# Minibinder design review: a LytTr DNA-binding domain-containing protein from Bacteroidota

Target sequence: MIFKSEGFSRKLLLKDILYFESIGNDIKVALQNEFIMVPKISISELASHLQHKGFLRIHRSFIINQNQVAAISNHEALIGKISIPVGRSFREAFDHFARQFSAKRLF

Starting minibinder: SYEVEVKAKKGKDGKLELSLDEEQRKRFLRKAERASKEEIADFLILAKILRGASPNKEEGEEVFREVLKIAKEKQ

All structures and binding outcomes here are computed predictions, with no measurements behind them.

## 1. Ala41Glu + Lys48Met

Ala41Glu + Lys48Met is predicted to be a better binder. In binder helix 2, Ala41 only grazes target His49, whereas Glu41 hydrogen-bonds to it and rests against target Lys53. Met48 keeps the lysine's contact with target Ile41 and adds His49. An uncharged chain plausibly suits this partly hydrophobic patch, though either mutation could be responsible. This mutant becomes the parent.

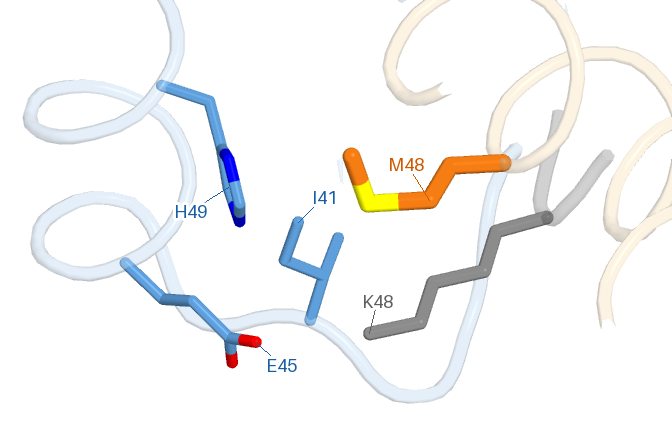
Lys48Met beside target Ile41, Glu45 and His49, with the old side chain gray, the new one orange and target residues blue. Throughout, dashed lines are the polar contacts of just the one model drawn; the discussion ignores those that don't recur across predictions.

## 2. Val4Asp + Val6Ile

Under Val4Asp + Val6Ile, predicted affinity holds steady. In binder strand 1, Asp4 gives up valine's packing and backbone hydrogen bond with target Leu12. Ile6 keeps the backbone bond to target Arg10 but loses the packing there. The contacts do not explain why these losses are tolerated. The parent stays.

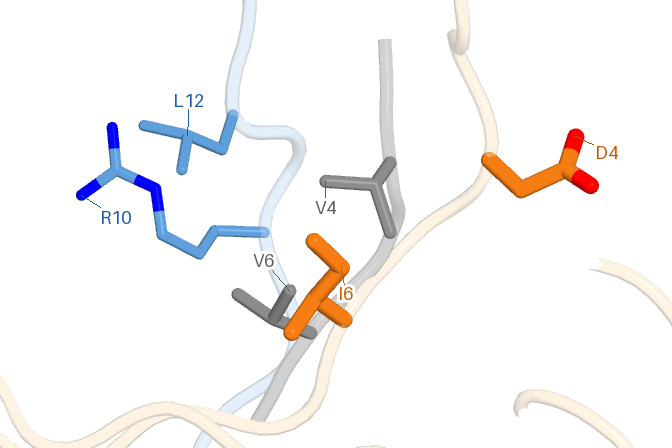
Val4Asp and Val6Ile with target Arg10 and Leu12.

## 3. Lys7Asn + Glu23Lys

Relative to the parent, Lys7Asn + Glu23Lys is predicted to disfavor complex formation. Asn7, in strand 1, loses the lysine's hydrogen bond to target Ser9 and finds no firm replacement. That may be the cost, although the charge reversal at binder position 23, off the interface in helix 1, could also matter. Neither mutation is kept.

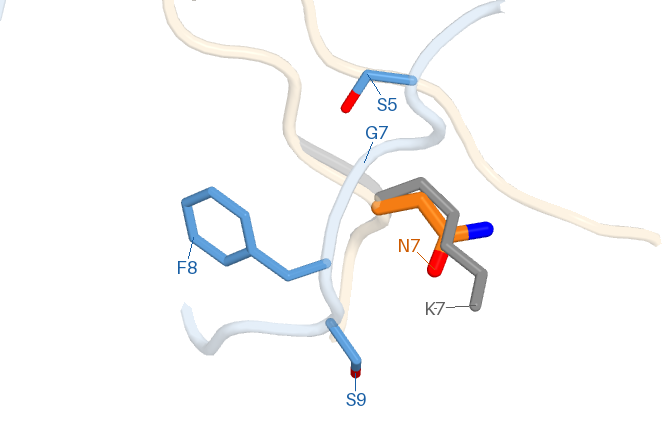
Lys7Asn near target Ser5, Gly7, Phe8 and Ser9.

## 4. Tyr2Val + Lys7Asp + Lys15Ser

With Tyr2Val + Lys7Asp + Lys15Ser, the design is expected to bind more strongly. Asp7 also gives up the bond to target Ser9, but forms a salt bridge with target Lys4. Val2 stays peripheral, and Ser15 in strand 2 still lies against target Phe35 and Met37. The new charge pair is a plausible, though unisolated, source of the gain. This mutant becomes the parent.

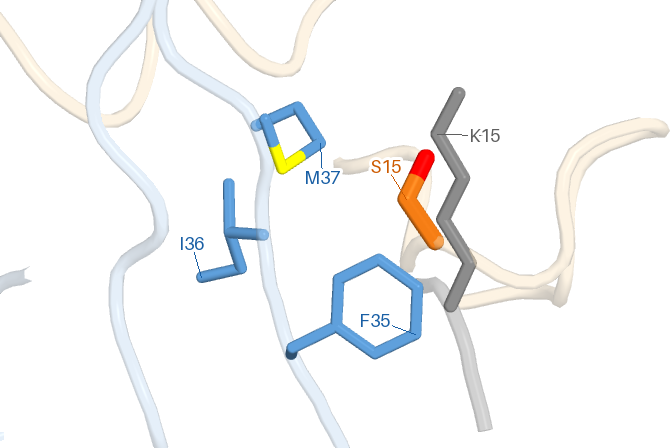
Lys15Ser beside target Phe35, Ile36 and Met37.

## 5. Asp7Ala + Leu16Trp + Gly52Phe

Carrying Asp7Ala + Leu16Trp + Gly52Phe, the binder is predicted to be far weaker than the parent. Ala7 forfeits the salt bridge to target Lys4. Trp16, in strand 2, trades target Ile36 for Phe8 and a hydrogen bond to Glu34. In helix 2, Phe52 spreads over target Val38 through Ile41, while binder Ile49 loses target Val29. The missing charge, the added bulk or both may outweigh the new contacts. The mutant is dropped.

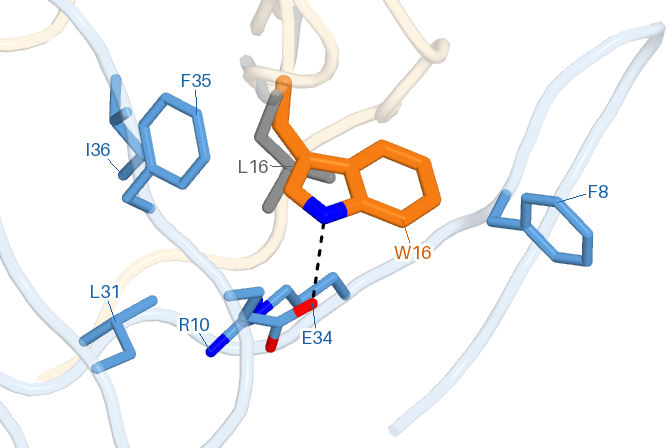
Leu16Trp among target Phe8, Arg10, Leu31, Glu34, Phe35 and Ile36.

## 6. Ile45Tyr + Met48Phe

Ile45Tyr + Met48Phe is modelled as a far worse binder. Tyr45 meets target Leu14, His49 and Leu50, as isoleucine does. Phe48 keeps target Ile41 but exchanges His49 for Val38, and binder Ile49 again loses target Val29. Aromatic rings may be too bulky to let helix 2 settle against the target. The parent is retained.

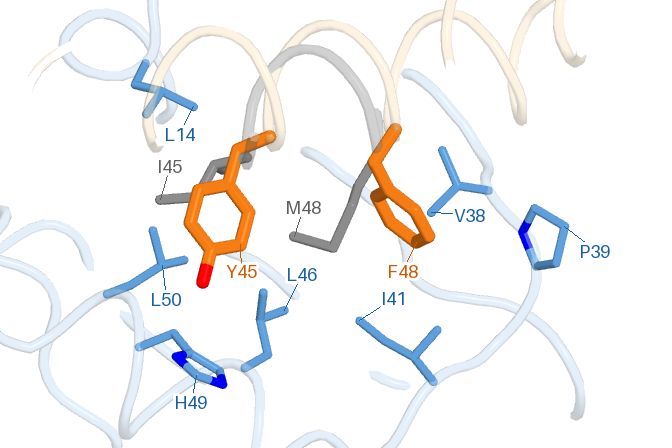
Ile45Tyr and Met48Phe with target residues including Leu14, Val38, Ile41, His49 and Leu50.

## 7. Glu3Ile + Ala8Tyr + Ile45Val

Under Glu3Ile + Ala8Tyr + Ile45Val, computed affinity falls sharply. Ile3, in the N-terminal loop, cannot keep the salt bridge to target Lys11. Tyr8 preserves strand 1's backbone bond to target Phe8 and adds contact with Ser9. Val45 retains isoleucine's partners and adds target Leu46. These contacts hardly explain so large a drop, though crowding at binder position 8 or looser packing at 45 might. None is carried forward.

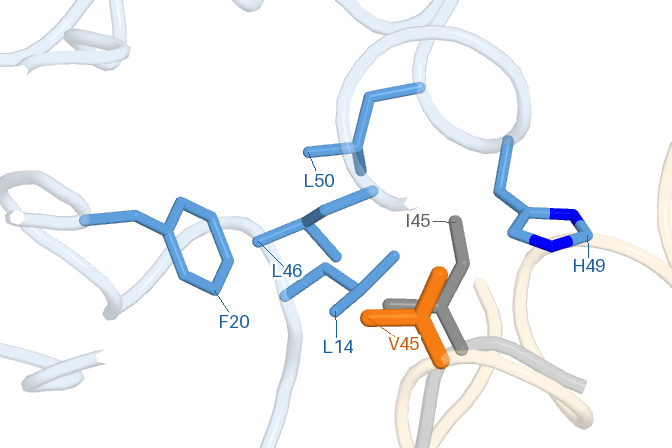
Ile45Val facing target Leu14, Phe20, Leu46, His49 and Leu50.

## 8. Lys9Arg + Glu73Ala

Lys9Arg + Glu73Ala seems to leave modelled complex formation unaffected. Arg9, in strand 1, forms a salt bridge with target Glu6, which lysine only brushes, while binder Ala8 loses its packing against target Phe8. Binder position 73, in helix 3, lies off the interface. The parent stands.

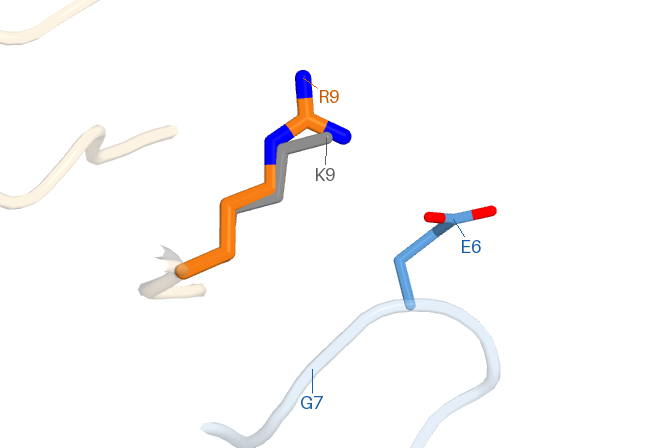
Lys9Arg near target Glu6 and Gly7.

## 9. Lys9Arg + Glu62Ser + Lys69Ala

Given Lys9Arg + Glu62Ser + Lys69Ala, the design is expected to bind about as strongly as the parent. Arg9 again pairs with target Glu6, and the helix 3 positions make no lasting target contact. Competition from water may leave this salt bridge worth little. The mutations are not kept.

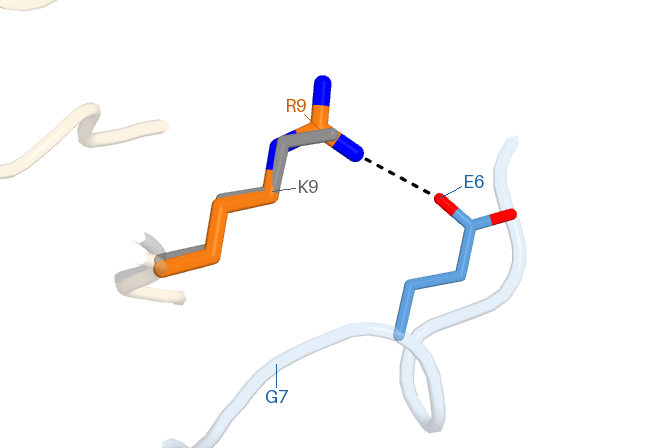
Lys9Arg alongside target Glu6 and Gly7.

## 10. Arg25Tyr + Lys37Pro + Glu58Ala

Carrying Arg25Tyr + Lys37Pro + Glu58Ala, the binder is predicted to be much like the parent. These sites, in helix 1, a loop and helix 3, do not engage the target before or after mutation, which fits the result. The parent is unchanged.

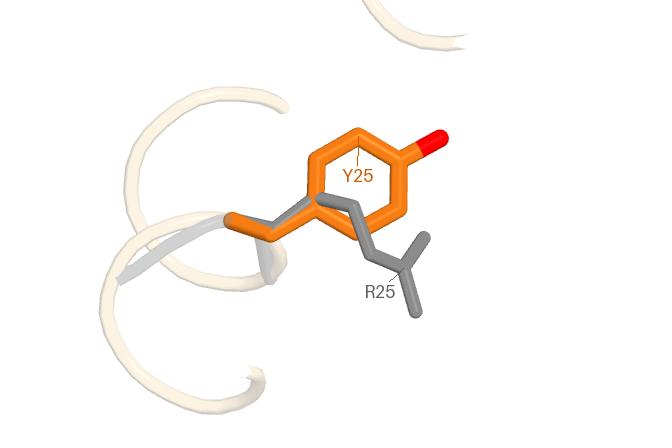
Arg25Tyr, with no target residue close enough to draw.

## 11. Lys9Arg + Lys10Arg + Glu59Gln

Lys9Arg + Lys10Arg + Glu59Gln is predicted to be a neutral change. In strand 1, Arg9 now only skims target Gly7, and Arg10 just reaches target Glu34. Gln59 stays clear of the target in helix 3. The strand keeps its charge and gains no firm contact, and the parent stays.

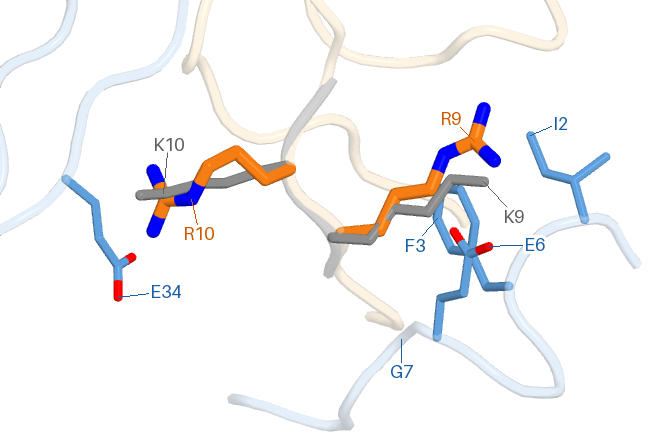
Lys9Arg and Lys10Arg with target Ile2, Phe3, Glu6, Gly7 and Glu34.

## 12. Asp42Gly + Glu62Ser

Under Asp42Gly + Glu62Ser, predicted affinity stays level. Gly42, in helix 2, loses the salt bridge to target Lys53 and most contact with target Leu14, while Ser62 is off the interface. Binder Val2 gains packing and a backbone hydrogen bond with target Leu14, which may compensate. Neither mutation is adopted.

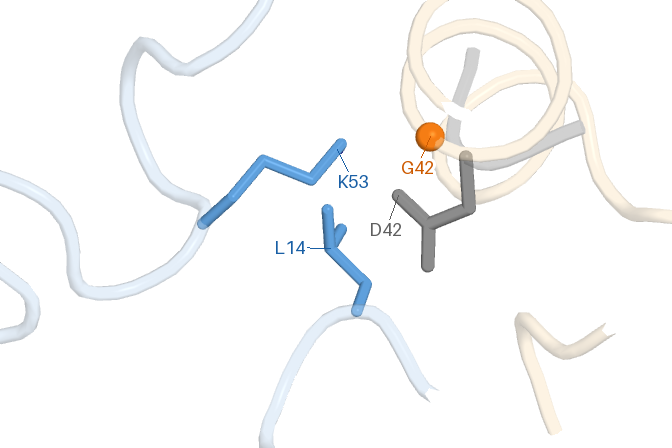
Asp42Gly beside target Leu14 and Lys53.

## 13. Lys9Arg + Arg25Tyr + Ser54Asn

Relative to the parent, Lys9Arg + Arg25Tyr + Ser54Asn is computed to leave complex formation much as it is. Arg9 makes only glancing contact with target Ser5, Glu6 and Gly7. Binder Tyr25 and the loop residue Asn54 find no stable target partner. The parent remains.

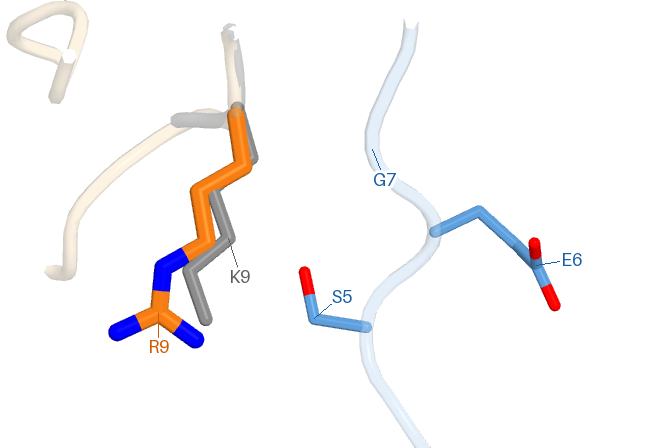
Lys9Arg near target Ser5, Glu6 and Gly7.

## 14. Glu3His + Gly14Asp + Asp42Ser

With Glu3His + Gly14Asp + Asp42Ser, the design is expected to bind about equally well. His3 and Ser42 give up the salt bridges to target Lys11 and Lys53, respectively. In strand 2, Asp14 settles against target Phe35, and binder Ser15 hydrogen-bonds to the backbone of target Met37. Either the bridges matter little or these gains offset them. The mutant is set aside.

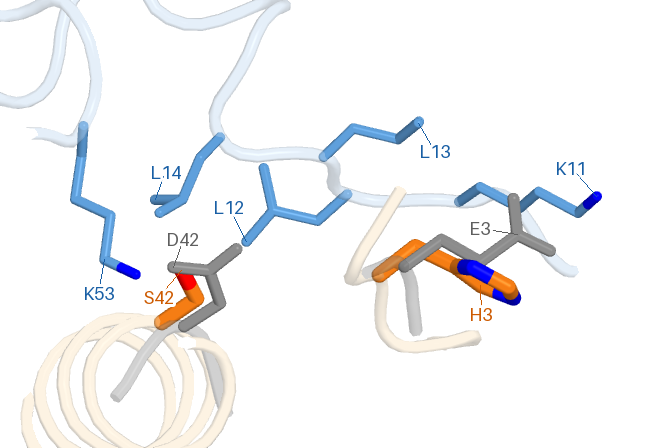
Glu3His and Asp42Ser with target Lys11 through Leu14 and Lys53.

## 15. Glu3Gln + Gln24Arg + Glu38Lys

Carrying Glu3Gln + Gln24Arg + Glu38Lys, the binder is predicted to match the parent. Gln3 lies against target Lys11 and Leu13 without the salt bridge, and Arg24 in helix 1 gains a hydrogen bond to target Ser9. Binder position 38 bonds to target Lys53 through its backbone, which probably explains why that contact survives charge reversal. The parent is kept.

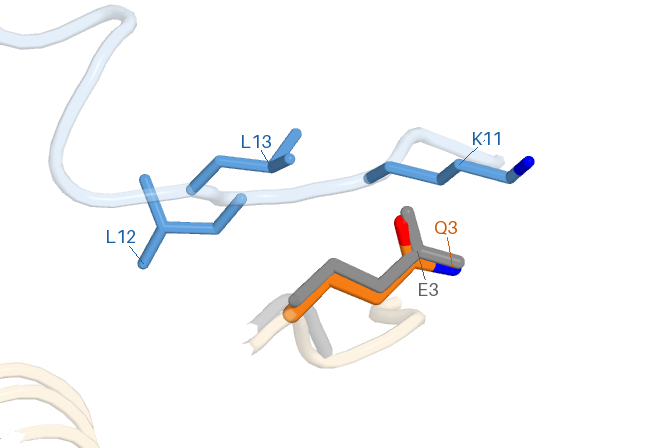
Glu3Gln beside target Lys11, Leu12 and Leu13.

## 16. Glu5Gly + Ala8Leu + Asp42Ser

Glu5Gly + Ala8Leu + Asp42Ser is predicted to be a worse binder. Gly5 loses the hydrogen bond to target Ser9, and Leu8 loses both packing and backbone pairing with target Phe8. Ser42 loses the bridge to target Lys53, but mutant 14 tolerates that, so suspicion falls on strand 1. Flexible glycine tends to destabilize strands, and leucine may not fit where alanine does. The mutant is dropped.

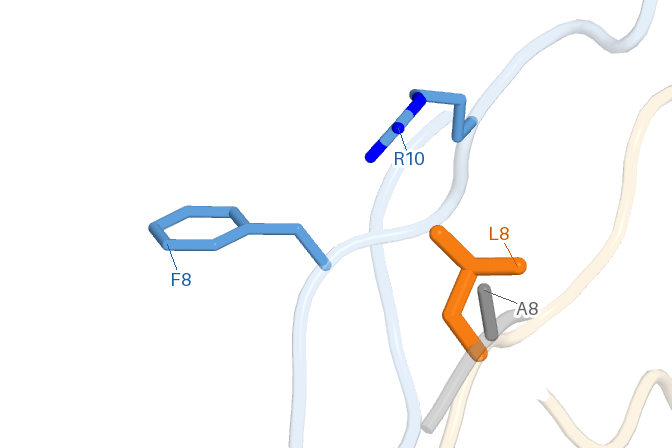
Ala8Leu near target Phe8 and Arg10.

## 17. Glu3Gln + Val6Leu

Under Glu3Gln + Val6Leu, modelled affinity holds steady. Gln3 again lacks the salt bridge to target Lys11. Leu6 keeps valine's backbone bond and packing with target Arg10 and also reaches target Leu12, suggesting room for a slightly longer aliphatic chain. The parent stays.

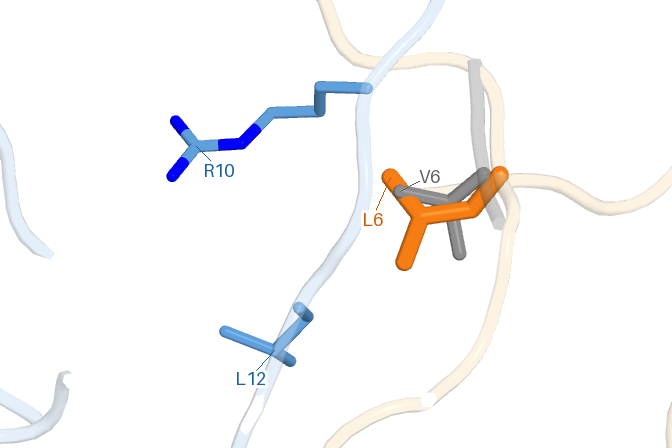
Val6Leu with target Arg10 and Leu12.

## The final design

The best design is mutant 4, which differs from the start by Tyr2Val + Lys7Asp + Lys15Ser + Ala41Glu + Lys48Met. It is predicted to be a far better binder than the start, and its interface is modelled with confidence.

Final sequence: SVEVEVDAKKGKDGSLELSLDEEQRKRFLRKAERASKEEIEDFLILAMILRGASPNKEEGEEVFREVLKIAKEKQ

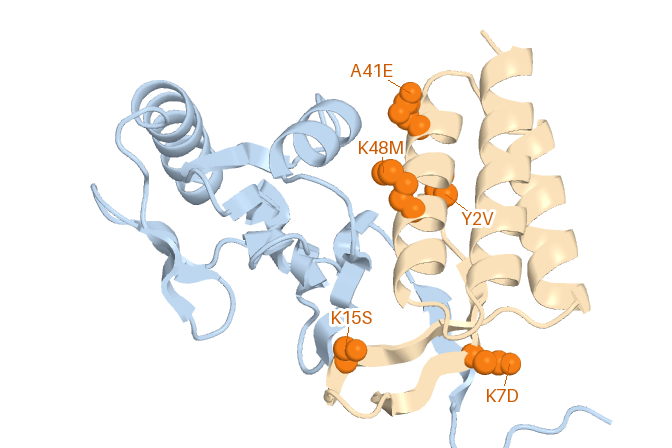
The whole final complex, with the target pale blue, the binder pale orange and side chains that differ from the start as orange spheres.

## What this target wants from a binder

The predictions favor backbone pairing along the target's strands. Binder Val4, Val6 and Ala8 pair with target Leu12, Arg10 and Phe8, and binder Leu16 pairs with target Phe35 while covering Ile36. Binder position 6 accepts valine, isoleucine or leucine, and position 4 tolerates aspartate in the one combination tried. Position 8 appears best kept small. Aspartate is favored at 7, opposite target Lys4, and Glu5 is worth keeping for its hydrogen bond to target Ser9.

On helix 2, the predictions favor hydrophobic, nonaromatic side chains: Ile45 against target Leu14, His49 and Leu50, and Met48 against target Ile41 and His49. Binder Leu46 and Ile49, never mutated, extend this surface to target Leu12, Val29 and Ile36. Binder Glu41 is best kept alongside Met48, since their contributions are not separated.

The changes to avoid are bulky residues at binder positions 8 and 52, aromatics at 16, 45 and 48, glycine at 5 and uncharged residues at 7, although each appears only alongside other mutations. Salt bridges from binder positions 3, 9 and 42 seem optional, and mutations away from the interface bring no predicted gain.